Mutating a minibinder against an Rrf2 family transcriptional regulator

The target was an Rrf2 family transcriptional regulator from Pinisolibacter.

Target sequence: MQLNACTHGALRILMSCAEAGNDPVTMVGMAQSLGLTEALVVKACHRLMRAGYLKGMRGRGGGYLLGRPARGISLLEVVRLFEDEDDLFPCRLKADGDCRIAAICRLRVACEEAHDAFSAVLRDTSIGDLAPGANSPQPAPILA

Starting binder sequence: SLAELFMREFRREVRENHPNITQEEYYEFFNEFIDEFYVEYGLSEEEQDELFDEVLEMAIEFYRELERERRRQ

Here is the predicted structure of the unmutated complex.
């Protein structure tokens, strides 16, 4: 299972902006430091800005800041911005066969559970969890 | 096409009003210009994605063309 390059780049861009805090990060600088192409960075930043995850700084120097607190940016939200669900989990069984075969139904349930577990991890992980030194509060400890 | 119209207007604006634009400024301006274009033509999010994808490589190539022209001088 593999995220496309634009999705991976977008997550790295957001982490870079989170680590920079209130210091804007330039598009050219991110392309260089992250080893990403211009096309990938331009496209990822554009979509992230439109969705409100980045904001642009106007004027000389320019650059980008996070548009929301790093803790408020779920990995799942970002992944869904760049991935079709079928592309994200291409091994899911399609319900186009005869479900009277119990083994096929159990296989389909297992695949659905795997997809749900994958999604849950991404939902519950934030950009702030990945960049804890970026003024992001740590997740609450498990004290039950 | 809408992509051809966009690129014609964008190239004209850059050449007329931004002759010494840096690479970072260029992409900032590209993003501003295309966002205004989306609003002016009332594009849906799907139409915005399609337009952006159609013009992105042309915009990258145009900057390289500007860089080549500057180096010849």

All structures and outcomes described here are computed predictions that have not been verified by measurement.

With Leu56→Pro in helix 3 of the binder, predicted binding came out far weaker than for the starting design. The leucine had rested against Ala39 and Val42 on a target helix, and with proline there the binder could not be placed reliably on the target. Proline lacks the amide hydrogen needed in the middle of a helix, so it probably distorted helix 3 as well as removing a hydrophobic contact. The starting design remained the current lead.

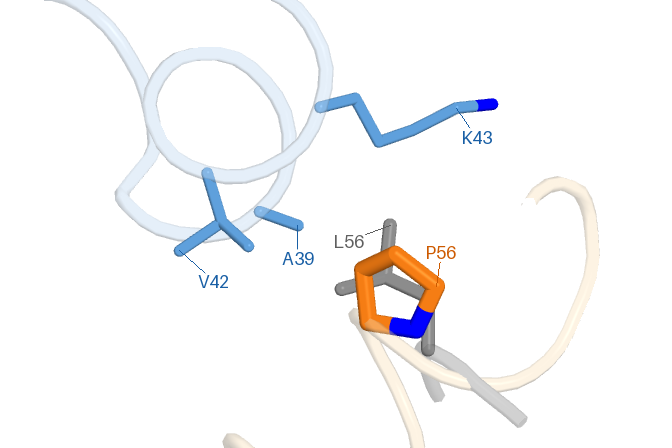
Binder Leu56→Pro with target Ala39, Val42 and Lys43, showing the old side chain in gray, the new one in orange and the target residues in blue. In every panel, a dashed line is a polar contact in that particular model; a bond that most other predictions lack is treated as absent in the text.

The binder bearing Glu24→Gly, in helix 2, was predicted to fall far short of the current lead. The glutamate had lain against target Thr26 and Met27 and hydrogen-bonded to the backbone of Met27 and Val28. Glycine held no lasting contact, and its neighbours also let go: binder Gln23 left target Val28, and binder Glu28 lost its hydrogen bond to the backbone of target Gly63. A carboxylate suits the exposed amides at the start of a helix, so Glu24 likely served as an anchor, though glycine's flexibility may have added to the damage.

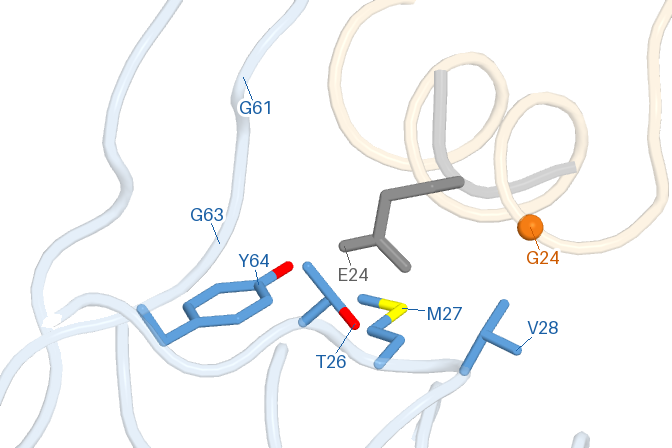
Binder Glu24→Gly, with target residues including Thr26, Met27, Val28 and Gly63.

In the modelled complex, Phe30→Val in helix 2 was an affinity-reducing change. The phenylalanine had reached target Val42, whereas valine made no persistent contact. The shorter side chain presumably left that hydrophobic surface less covered, and its branched β carbon is also less comfortable in a helix.

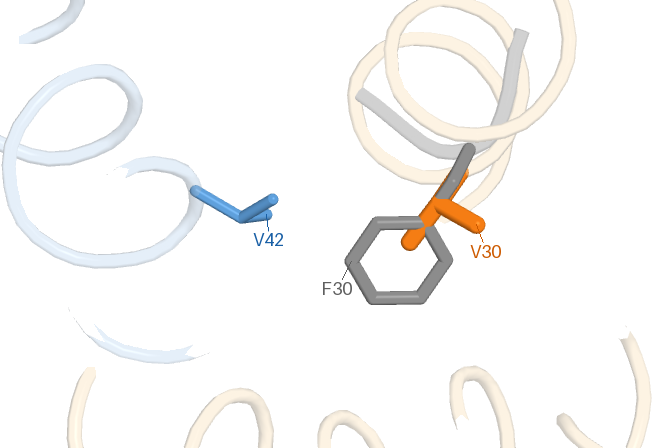
Binder Phe30→Val beside target Val42.

Engineered into the current lead, the helix 2 mutation Glu28→Met tightened predicted binding. Where glutamate had made a hydrogen bond to the backbone of target Gly63, methionine lay across Gly56, Met57, Gly63 and Tyr64. Glycines leave the backbone open to close approach, and a flexible, nonpolar side chain probably fitted this surface better than a charged one.

Contacts shifted farther along too. Binder Asp35 gained a hydrogen bond to target His46 and a salt bridge to target Arg50, while binder Asp49 lost its own bridge to that arginine. Binder Tyr38 gave up its hydrogen bond to target His46 and came to rest against Arg50. This variant became the current lead, and Met28 was carried forward.

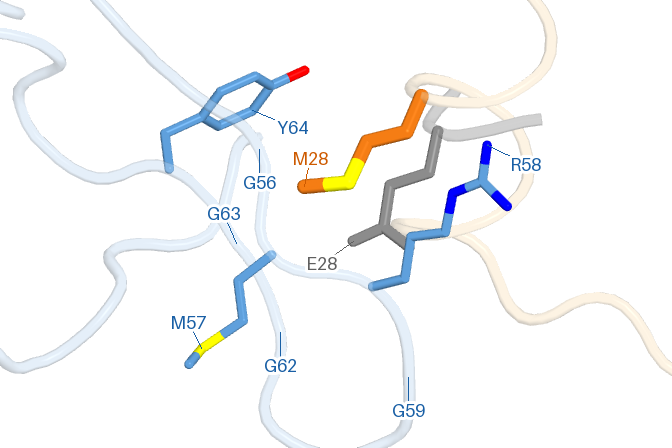
Binder Glu28→Met, with target residues including Gly56, Met57, Gly63 and Tyr64.

Asp49→Tyr, in helix 3, seemed binding-neutral in the prediction. The aspartate's salt bridge to target Arg47 gave way to tyrosine packing against the same residue, and binder Tyr38 recovered its hydrogen bond to target His46. Arginine can pair with an aromatic ring as well as an acid, so the gains and losses may have cancelled. The mutation was not kept.

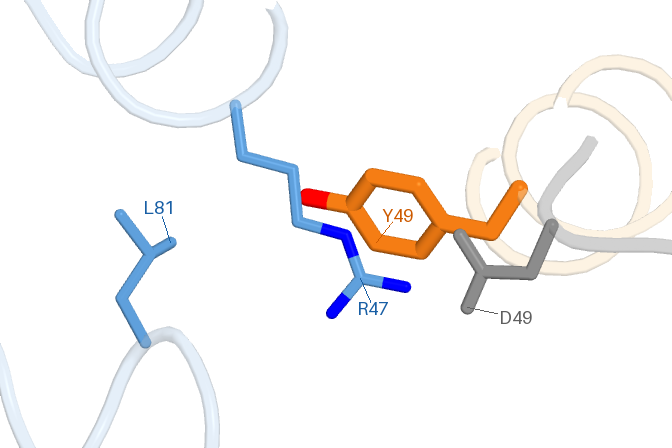
Binder Asp49→Tyr with target Arg47 and Leu81.

With Arg64→Lys, farther down helix 3, computed binding was about equal to that of the current lead. The arginine had only grazed target Glu38, and lysine found no regular partner. With the positive charge conserved and so little contact at stake, there was apparently not much to lose. Arg64 stayed.

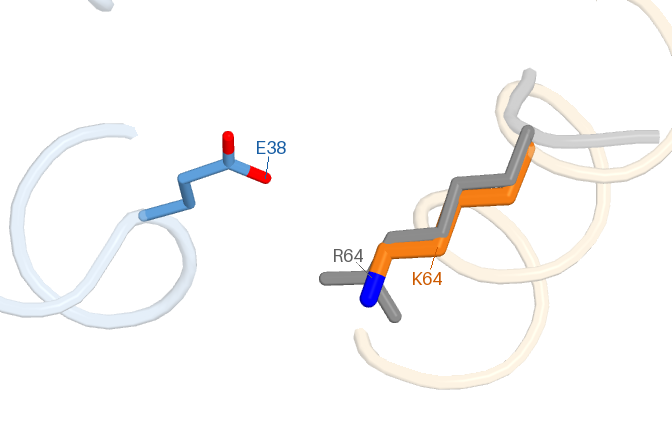
Binder Arg64→Lys near target Glu38.

The binder bearing Asp49→Glu was predicted to perform like the current lead, which was retained. Either acid formed the salt bridge to target Arg47, whose long, flexible side chain could presumably accommodate the extra methylene. Together with the tyrosine variant, this suggested a fairly tolerant position.

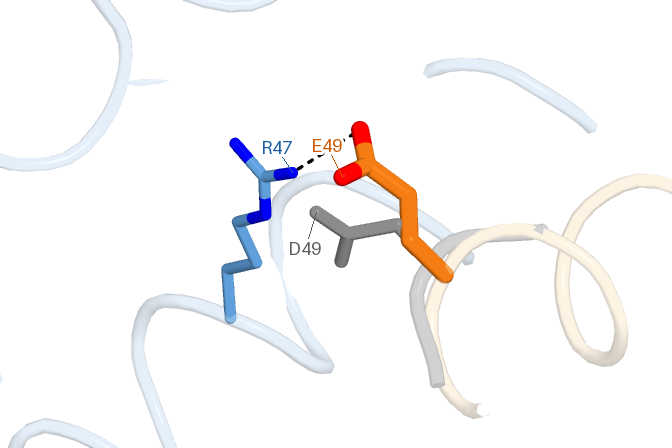
Binder Asp49→Glu beside target Arg47.

For the binder in complex with the target, Glu24→Tyr was computed to reduce affinity. Tyrosine abandoned the glutamate's hold on target Thr26, Met27 and Val28. It instead hydrogen-bonded to the backbone of target Met57 and Gly63 and lay against those residues and Gly62, while binder Met28 lost touch with Met57 and Gly63. The ring seemed to have traded the original anchor for surface that the methionine already covered, and the variant was dropped.

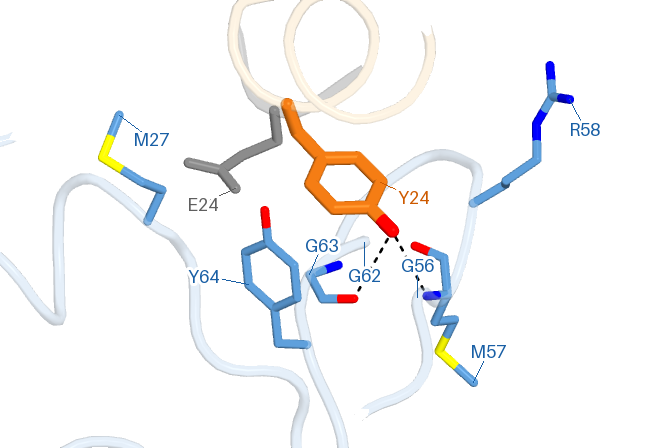
Binder Glu24→Tyr, with target residues including Met27, Met57, Gly62 and Gly63.

Introduced into helix 2 of the current lead, Gln23→Glu preserved predicted binding. The two side chains are nearly the same shape, and both leaned on target Val28. The new carboxylate sat close to the like charge of target Glu38 without an evident penalty, perhaps because solvent screened the repulsion. Gln23 was retained.

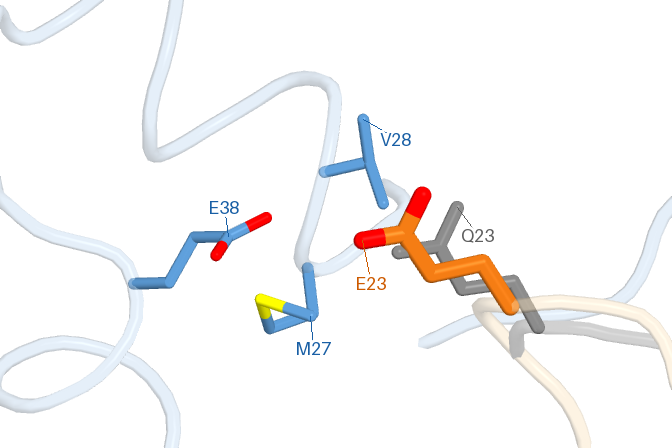
Binder Gln23→Glu with target Met27, Val28 and Glu38.

Glu24→Asp appeared neutral for modelled binding and was not adopted. The shorter acid kept the contact with target Thr26 and the hydrogen bond to the backbone of Val28, although it no longer engaged Met27. Set beside the glycine and tyrosine variants, this suggested that a partial hold on this stretch of the target was enough.

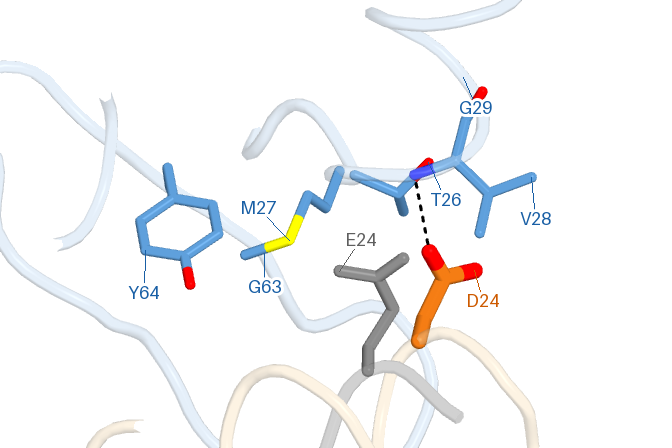
Binder Glu24→Asp, with target residues including Thr26, Met27 and Val28.

With Asn31→Phe in helix 2, predicted binding came out stronger than for the current lead. Asparagine had touched only target His46, whereas the phenyl ring settled among Met27, Val42, Cys45, His46, Met49 and Tyr64. These target residues form a largely hydrophobic pocket, which a small polar side chain had probably left underfilled.

Binder Tyr27 also gained a hydrogen bond to target Glu38, while binder Phe30 and Phe52 both came away from target Val42. The new ring may have taken over their part in covering that valine. The variant became the current lead, carrying both Met28 and Phe31.

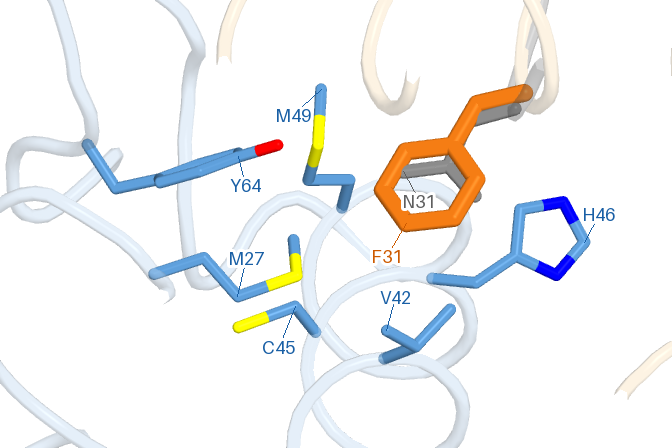
Binder Asn31→Phe with target Met27, Val42, Cys45, His46, Met49 and Tyr64.

The binder bearing His18→Phe, in a loop, roughly matched the current lead in the prediction. Neither side chain stayed in contact with the target, so the added hydrophobic surface presumably had nothing there to bury itself against. Binder Phe52 regained its contact with target Val42 without apparent benefit, and His18 was kept.

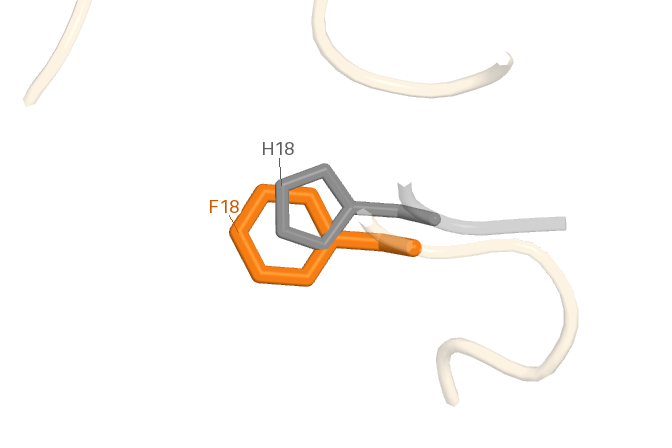
Binder His18→Phe, with no target residue near enough to be drawn.

In the modelled complex, Glu24→Asn was an affinity-neutral change. In the current lead the glutamate touched target Thr26 and Met27 and hydrogen-bonded to the Met27 backbone. Asparagine stayed against Thr26 but bonded to the backbone of target Gly62. The negative charge therefore looked dispensable: what the tolerated residues shared was a modestly sized polar side chain that reached target backbone without leaving Thr26. Glu24 remained in place.

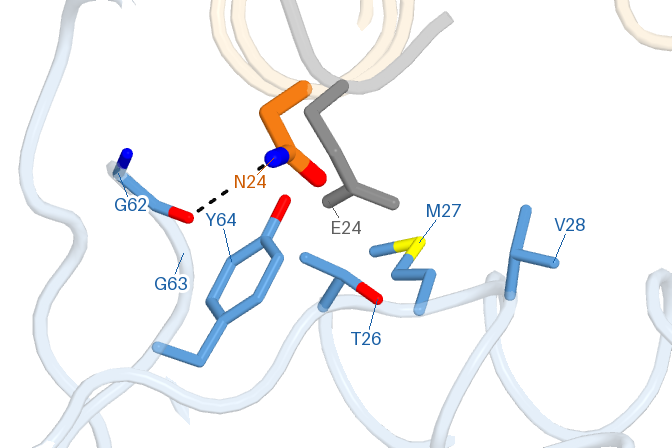
Binder Glu24→Asn, with target residues including Thr26, Met27 and Gly62.

Built into helix 2 of the current lead, Tyr38→Phe left expected binding essentially unchanged. Tyrosine had lain against target His46 and Arg50, and phenylalanine kept only the arginine contact. The hydroxyl was making no hydrogen bond to the target in the current lead, which may be why it could be spared. The mutation was not carried forward.

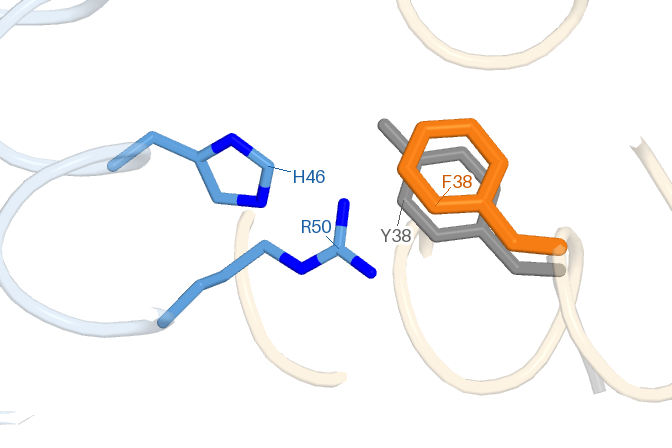
Binder Tyr38→Phe with target His46 and Arg50.

Glu32→Asp, also in helix 2, seemed to make little difference to computed binding. Both acids formed a salt bridge with target Arg58. That arginine sits in a loop and could probably adjust to either side-chain length. The current lead kept its glutamate.

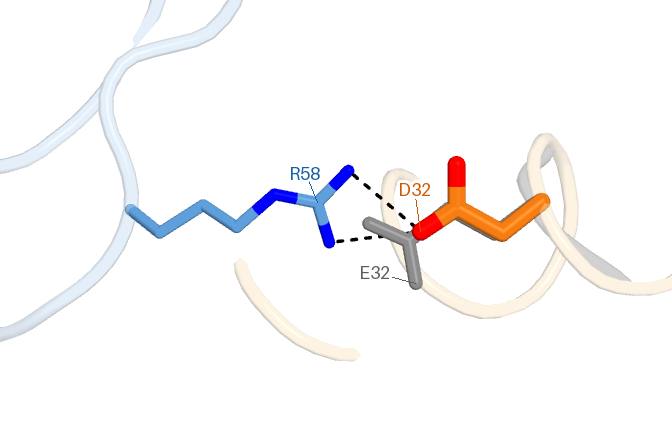
Binder Glu32→Asp beside target Arg58.

With Glu25→Gln in helix 2, predicted binding came out level with the current lead. The glutamate had merely brushed target Gly59, and glutamine made no sustained contact. Binder Met28 shifted away from target Met57 and Gly63 and onto Met49, possibly exchanging one packing arrangement for a comparable one. This variant was set aside.

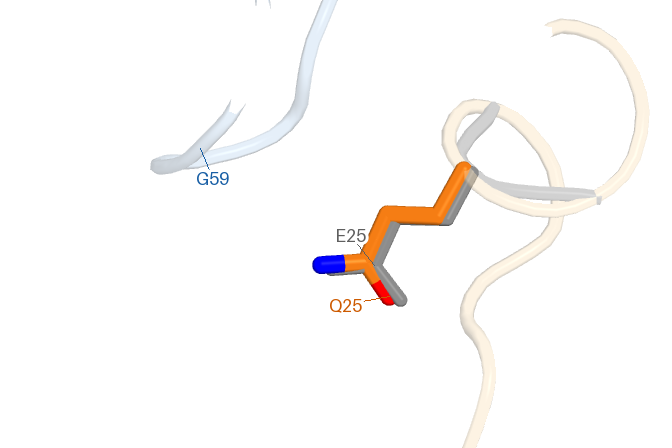
Binder Glu25→Gln near target Gly59.

The binder bearing Asn17→Ala, in helix 1, was predicted to do about as well as the current lead and did not replace it. Neither residue engaged the target consistently, and any help alanine gave the helix did not show in the outcome.

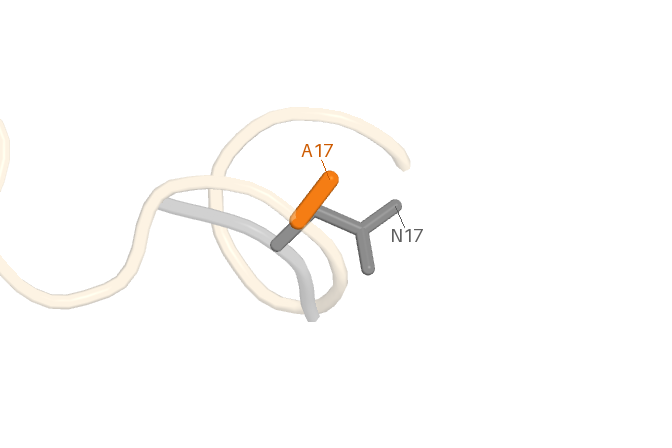
Binder Asn17→Ala, with no target residue within drawing distance.

The best design overall was the starting binder with Glu28→Met and Asn31→Phe. It was predicted to bind far better than the start, and its interface was modelled with confidence.

Final binder sequence: SLAELFMREFRREVRENHPNITQEEYYMFFFEFIDEFYVEYGLSEEEQDELFDEVLEMAIEFYRELERERRRQ

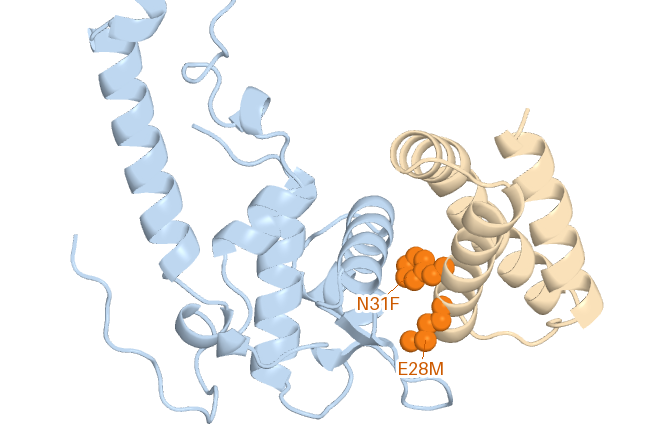
The whole final complex, with the target in pale blue, the binder in pale orange and the mutated binder side chains, Met28 and Phe31, as orange spheres.

Taken together, the predictions favored a binder whose helix 2 brought substantial nonpolar side chains to the surface around target Tyr64. Methionine suited binder position 28, against target Gly56, Met57 and Gly63, and phenylalanine suited position 31, in the pocket lined by target Met27, Val42, Cys45 and Met49. At binder position 24 they favored a polar side chain able to touch target Thr26 while hydrogen-bonding to nearby backbone, with glutamate, aspartate and asparagine all serving. On helix 3 they favored keeping Leu56 against target Ala39 and Val42, although proline, the only replacement tried, could not separate the value of that contact from the value of an intact helix.

Around this core, binder Glu32, Asp35, Asp49 and Asp53 paired with target Arg58, Arg50, Arg47 and Lys43, respectively. Where these acids were varied, at positions 32 and 49, the predictions were tolerant, and mutations at the fringe of the interface or beyond it brought no gain. They argued for avoiding proline within helix 3, glycine or a bulky ring at position 24, and shrinking Phe30 to valine, at least while that ring was helping to cover target Val42.